The target was a UPF0033 domain-containing protein.

Target sequence: MATQILDCIGLKCPQPSLKVTILAAKMKPGDVLEVVADCATFEKDIREWCGRAKKTLLWVREEGAKTKRIQIKF

Starting nanobody (VHH), numbered sequentially along the chain: EVQLLESGGGEVQPGGSLRLSCAASGFTISDYSLHWYRQAPGKQREWVSTIYRNGVIHYAESVKGRFTISRDNAKNTLYLQMSSLRAEDTAVYYCARTDHYHHYLDVWGQGTLVTVKP

The two are predicted to dock like this:
């Protein structure tokens, strides 16, 4: 189960990854963060964030023409 | 105080229909994006549908064409109309809202159980 869910629909990139960065300071090992957004570079930004932060990207799902949902394991 | 309260769950045959309600108190639903999630026994909570403040609606692929999210601002109530129900739709259904300052889901209801008999 996701420990926290971020609803970033309507935010411009890279705002979703910035909100992930801010929330990450409060996440504990084993926590799952779910993020949904519809800006063009969202998936790319999150994959790069996971690489930098050394966190596991669990999955990406497409949920509409522009909308993606991503889970990250901390 | 801010609360969400789901109702309308019950038992239904495959192919049947059911309408869930989520009554909000302590805030005006038209000011917030609102969501339905569900949790089947032994599974993780999964997203079902969202209606955003601006009226845009999204559905999970697994429910698209069968479920309809809506809201009645006068009754301050969110709805999920479910049709063509299948056994895999059996779950506790929760409503939740997005906090517009931090964008996380900050208020959840207690859930209502939907059982689709095989």
């Amino acid at each position: 189960m996701a420990t926290q869910i971020l609803d970033c629909i309507g935010l411009k990139c890279p705002q979703p990854s910035l909100k992930v960065t801010i929330l990450a300071a409060k996440m504990k090992p084993g926590d799952v963060l779910e993020v949904v957004a519809d800006c063009a570079t969202f998936e790319k930004d999150i994959r790069e964030w996971c690489g930098r932060a050394k966190k596991t990207l669990l999955w990406v799902r497409e949920e509409g023409a522009k909308t993606k949902r991503i889970q990250i394991k901390f | 105080e801010v609360q969400l309260l789901e109702s309308g769950g019950g038992e239904v045959q495959p192919g049947g229909s059911l309408r869930l309600s989520c009554a909000a108190s302590g805030f005006t639903i038209s000011d917030y994006s609102l969501h339905w999630y569900r949790q089947a026994p032994g599974k993780q909570r999964e997203w079902v549908s969202t209606i955003y403040r601006n009226g845009v609606i999204h559905y999970a692929e697994s429910v698209k064409g069968r479920f309809t999210i809506s809201r009645d601002n006068a009754k301050n109530t969110l709805y999920l109309q479910m049709s063509s129900l299948r056994a895999e739709d059996t779950a506790v259904y929760y409503c939740a809202r997005t906090d517009h300052y931090h964008h996380y889901l900050d208020v959840w209801g207690q859930g209502t159980l939907v059982t689709v008999k095989p």

Every structure and every effect on binding described here was computed, not measured in an experiment.

The first variant put valine in place of Tyr52, in the binder's CDR2, and ranked about the same as the starting design, which remained the reference. Tyrosine had rested against target Ile9, which the shorter valine hardly reached, and a hydrogen bond from binder Tyr37 to target Glu34 also disappeared. Neither contact seemed to matter much in this setting.

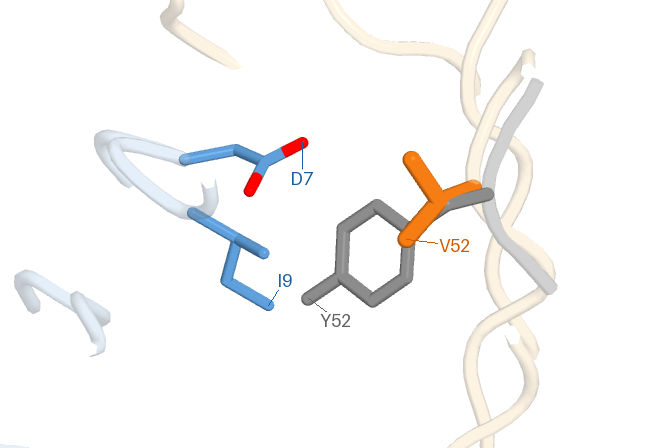
Valine (orange) in place of binder Tyr52 (gray), with target Asp7 and Ile9 in blue. In every panel, a dashed line is a polar contact in that particular model; the text follows the consensus of the predictions, so the two can differ.

With aspartate in place of His103, in CDR3, predicted affinity fell. The histidine had paired backbone to backbone with target Asp7, hydrogen-bonded to that backbone through its side chain, and leaned on target Leu11 and Lys19. The variant could not be placed reliably on the target, so its contacts were unknown, but a negative charge near Asp7 may have been unfavorable.

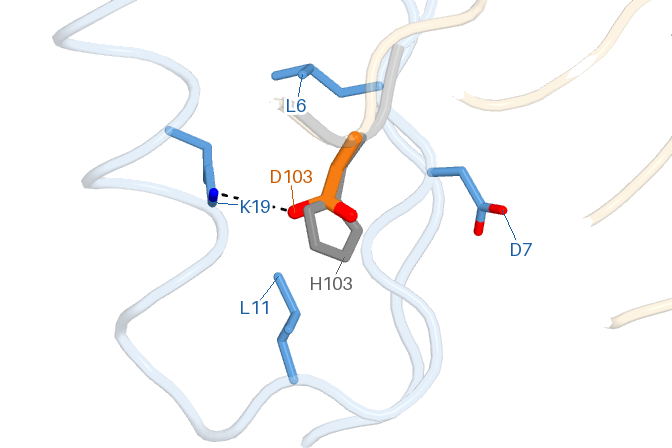
Aspartate in place of binder His103, with target Leu6, Asp7, Leu11 and Lys19.

Lysine in place of His35, in CDR1, ranked far worse. Histidine had sat against target Asp7, and the lysine variant yielded no trustworthy binding geometry. A positive charge beside an aspartate looks attractive on paper, but a long, flexible chain may have been unable to use the space that suited a compact ring.

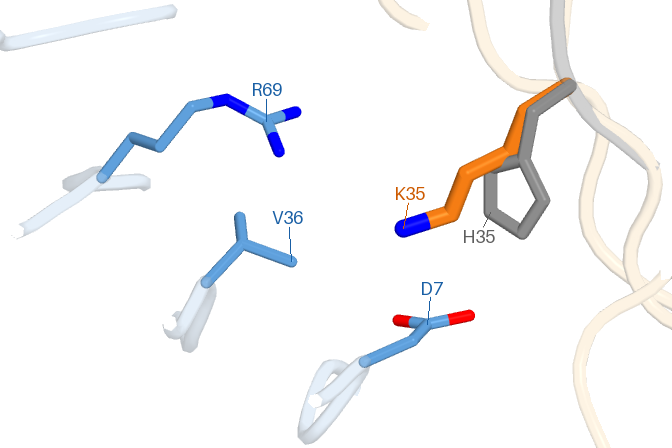
Lysine in place of binder His35, laid onto the reference pose, with target Asp7, Val36 and Arg69.

A variant with aspartate in place of Leu105, in CDR3, underperformed by a wide margin in silico. Leucine had lain against target Ile5, on a strand, while the backbones of the two residues hydrogen-bonded. The variant's position on the target was uncertain. The mutation probably removed hydrophobic packing and put a charge where shedding water would be costly.

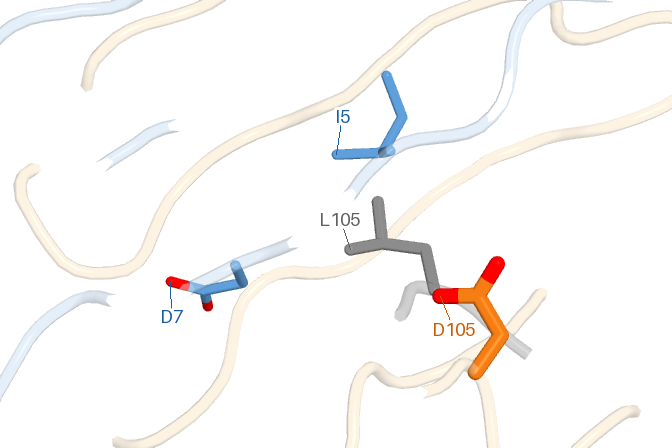
Aspartate in place of binder Leu105, beside target Ile5 and Asp7.

Valine in place of His103 lowered predicted affinity sharply, and no dependable model of the complex emerged. Valine could in principle keep the backbone pairing with target Asp7, but its side chain cannot hydrogen-bond and has less reach toward target Leu11 and Lys19. Together with the aspartate result, this suggested that both the shape and the polarity of histidine mattered.

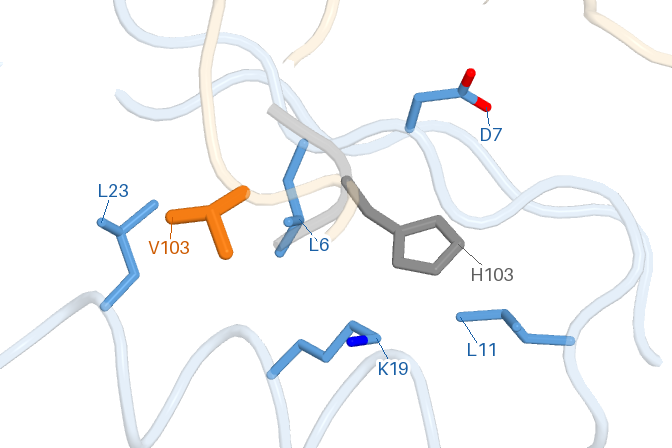
Valine in place of binder His103, with target Leu6, Asp7, Leu11, Lys19 and Leu23.

Arginine in place of Thr98, in CDR3, ranked better, and this variant became the reference. Threonine had touched target Asp7 and hydrogen-bonded to it. Arginine kept the packing, formed a salt bridge with the carboxylate and hydrogen-bonded to the Asp7 backbone. Binder His35 and Tyr52 also gained hydrogen bonds to Asp7, with Tyr52 now packing against it too. The benefit plausibly came from both the complementary charge and the fuller polar network around it.

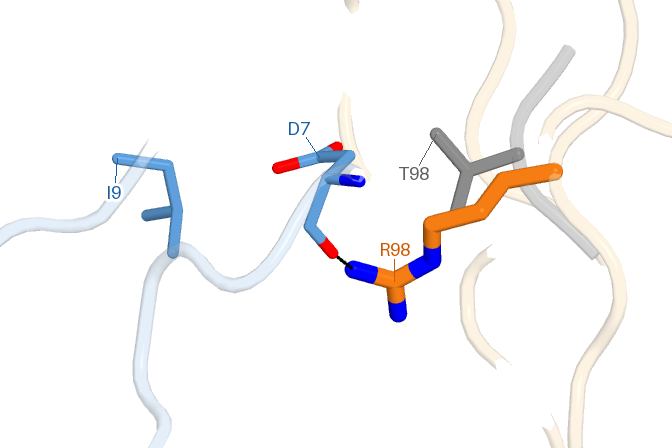
Arginine in place of binder Thr98, with target Asp7 and Ile9.

On that background, serine in place of His102, in CDR3, raised predicted affinity and was carried forward. Both residues only grazed target Leu6 and Lys19, so their own contacts did not explain the gain. The neighboring binder His103 did change, packing against target Asp7 and no longer against Lys19. A smaller residue may have let the loop settle differently.

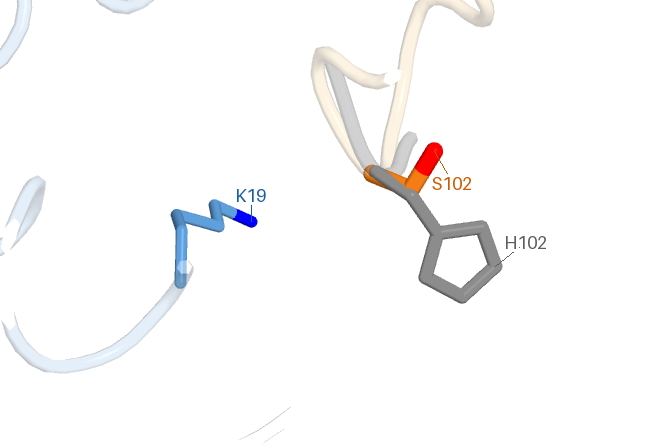
Serine in place of binder His102, near target Lys19.

Phenylalanine in place of Leu105 ranked far worse than the reference, which now held Arg98 and Ser102. Leucine had supplied packing and a backbone hydrogen bond at target Ile5, whereas the variant had no convincing docked arrangement. Hydrophobicity alone was apparently insufficient, and the rigid ring may have been too bulky for the space.

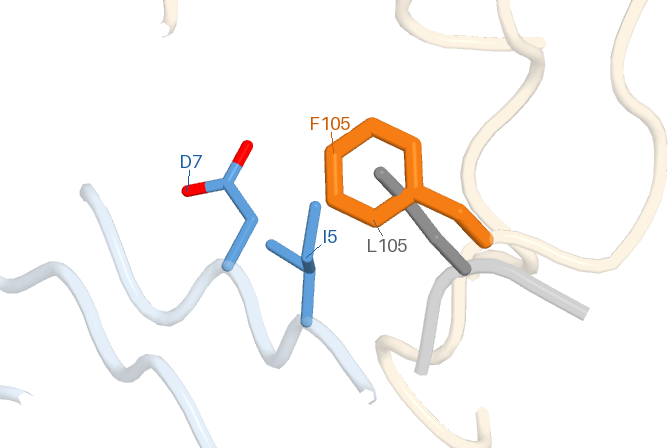
Phenylalanine in place of binder Leu105, with target Ile5 and Asp7.

Glutamate in place of Tyr101, in CDR3, left predicted affinity essentially unchanged and was not kept. Each residue hydrogen-bonded to target Lys19, on a helix, through its own backbone. A main-chain contact can survive a drastic change of side chain, which probably accounted for the tolerance.

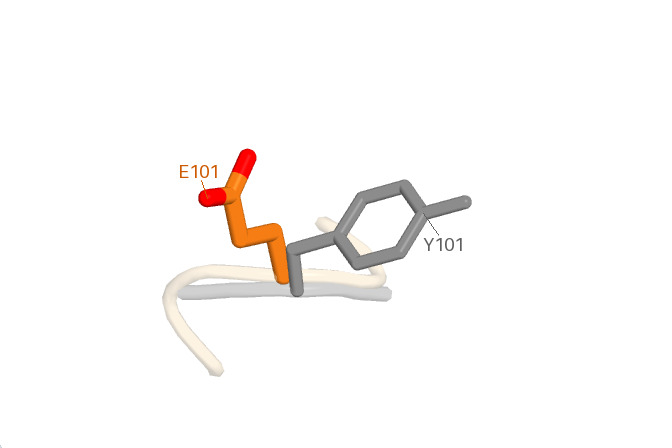
Glutamate in place of binder Tyr101, with no target residue near enough to be drawn.

With arginine in place of Tyr104, also in CDR3, the design ranked about level with the reference, so tyrosine stayed. Tyrosine had hydrogen-bonded to target Gln4 and packed against both Gln4 and Leu23. Arginine lost the packing on Gln4 but preserved the rest. Its long nonpolar stem and polar tip seemed able to do much the same job as tyrosine's ring and hydroxyl.

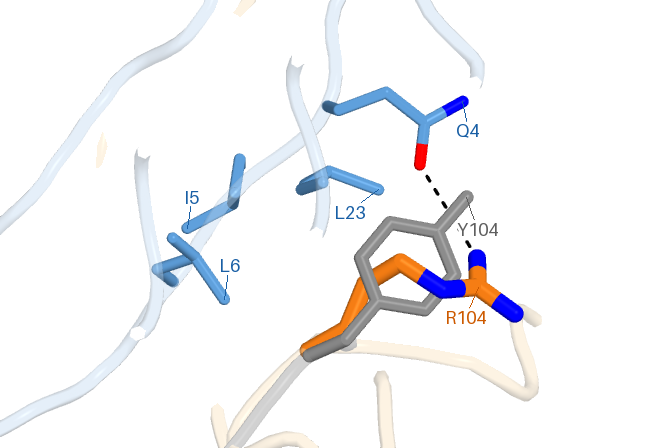
Arginine in place of binder Tyr104, with target Gln4, Ile5, Leu6 and Leu23.

Valine in place of Leu105 caused a large fall in predicted affinity. Yet the backbone hydrogen bond and the packing with target Ile5 both persisted, and binder His103 even regained contact with target Lys19. These contacts did not account for the loss. Since aspartate, phenylalanine and valine all fared poorly, the position likely depended on leucine's particular length and branching.

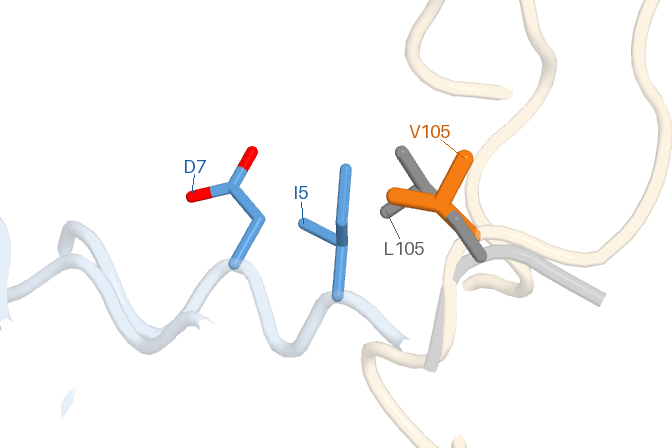
Valine in place of binder Leu105, next to target Ile5 and Asp7.

Glutamine in place of Tyr52 underperformed in silico. In the reference, tyrosine hydrogen-bonded to target Asp7 and lay against Asp7 and Ile9, while glutamine merely brushed Ile9. Valine had been tolerated here, but that was before Arg98 arrived and Tyr52 engaged Asp7. The tyrosine may therefore have grown more valuable as its surroundings changed, although the two replacements were never compared on the same background.

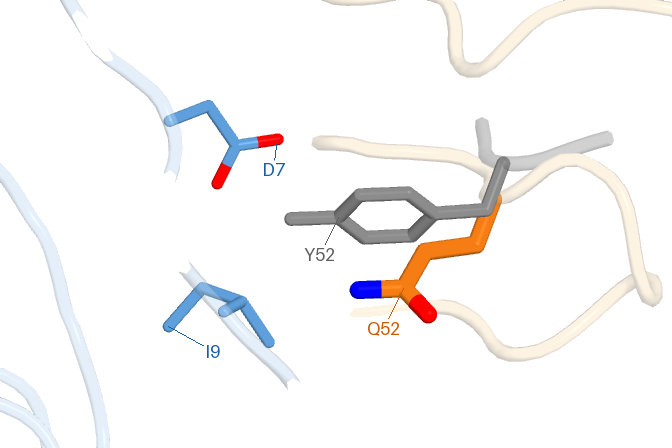
Glutamine in place of binder Tyr52, with target Asp7 and Ile9.

The variant carrying glutamate in place of Ser102 ranked far worse. Serine had made only glancing contact with target Leu6 and Lys19, and with glutamate the complex could not be modelled with confidence. The nearby lysine offered no evident rescue for the acid. That serine outranked both histidine and glutamate suggested a preference for a small side chain at this point in the loop.

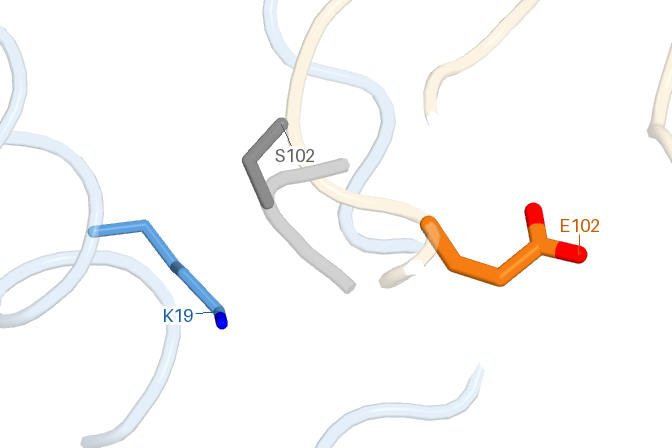
Glutamate in place of binder Ser102, laid onto the reference pose, with target Lys19.

Arginine in place of His58, in CDR2, outperformed the reference in silico and replaced it. Histidine had scarcely reached target Ile9 in that reference. Arginine packed against this loop residue and formed a salt bridge with target Glu63, on a strand. It also came close to the like charge of target Arg69, but the new contacts apparently outweighed any repulsion.

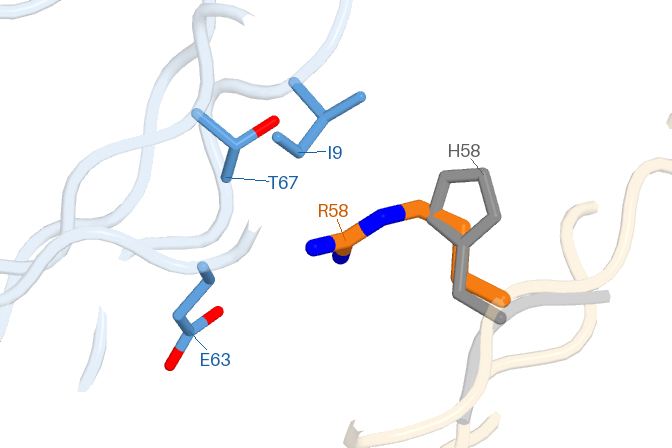
Arginine in place of binder His58, with target Ile9, Glu63 and Thr67.

When tryptophan was put in place of His103, predicted affinity fell. The backbone pairing with target Asp7 and the contact with Leu11 survived, and the larger ring reached target Cys8 and Lys19. However, the side-chain hydrogen bond to the Asp7 backbone and the packing on Asp7 were lost, as was the hydrogen bond from binder His35 to Asp7. Packing elsewhere seemed a poor trade for disturbing that network.

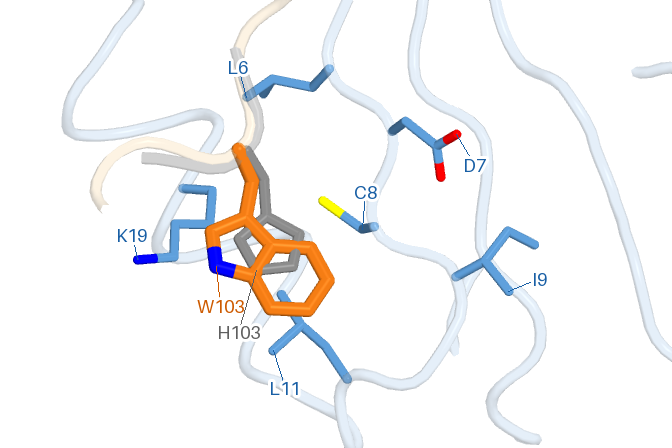
Tryptophan in place of binder His103, with target Leu6, Asp7, Cys8, Ile9, Leu11 and Lys19.

Leucine in place of Arg58 ranked worse, so arginine was retained. Leucine held no consistent contact with the target. It removed the possible repulsion from target Arg69, but also gave up the salt bridge to Glu63 and the packing on Ile9. As with histidine, the side chain probably lacked the reach and charge that this site rewarded.

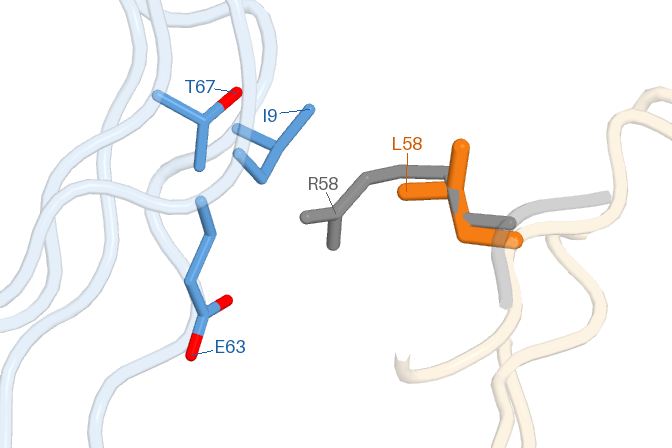
Leucine in place of binder Arg58, with target Ile9, Glu63 and Thr67.

The best design overall combined arginine in place of His58, arginine in place of Thr98 and serine in place of His102. It ranked far better than the starting nanobody, and its interface was predicted with confidence.

Final sequence: EVQLLESGGGEVQPGGSLRLSCAASGFTISDYSLHWYRQAPGKQREWVSTIYRNGVIRYAESVKGRFTISRDNAKNTLYLQMSSLRAEDTAVYYCARRDHYSHYLDVWGQGTLVTVKP

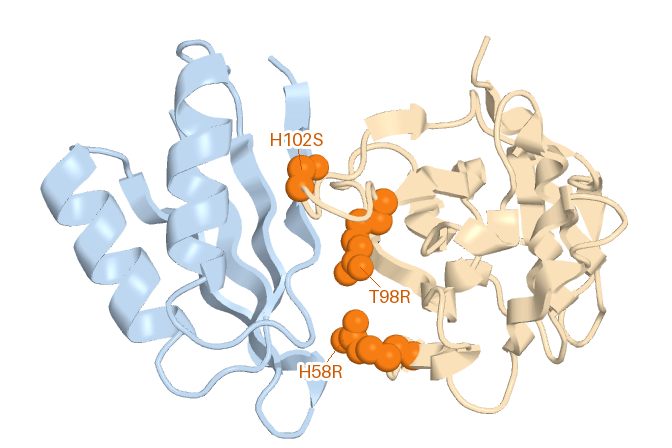
The whole final complex, with the target in pale blue, the binder in pale orange and the side chains that differ from the start as orange spheres.

The predictions favored a binder that paired its CDR3 backbone with the target strand at Ile5 and Asp7, and surrounded Asp7 with complementary side chains. On the binder, that meant arginine at 98 for the salt bridge, with His35, Tyr52 and His103 supplying hydrogen bonds and packing. Target Ile5 called for closely fitted hydrophobic cover, provided by binder Leu105 alongside the framework residues Tyr37 and Trp108, which were not varied. A long, positive side chain at binder position 58 was favored for reaching target Ile9 and Glu63, and a small one was preferred at 102. Binder positions 101 and 104 were more permissive, each accepting a replacement that preserved its hydrogen bond.

The predictions argued against acidic residues at binder positions 102, 103 and 105, against lysine at 35, and against either a larger or a smaller hydrophobic residue at 105. They also disfavored exchanging His103 or Arg58 for a more hydrophobic side chain, or giving up Tyr52 once it had engaged target Asp7. Added charge was favored where it reached an opposite charge on the target while leaving the strand pairing and the packing around it intact.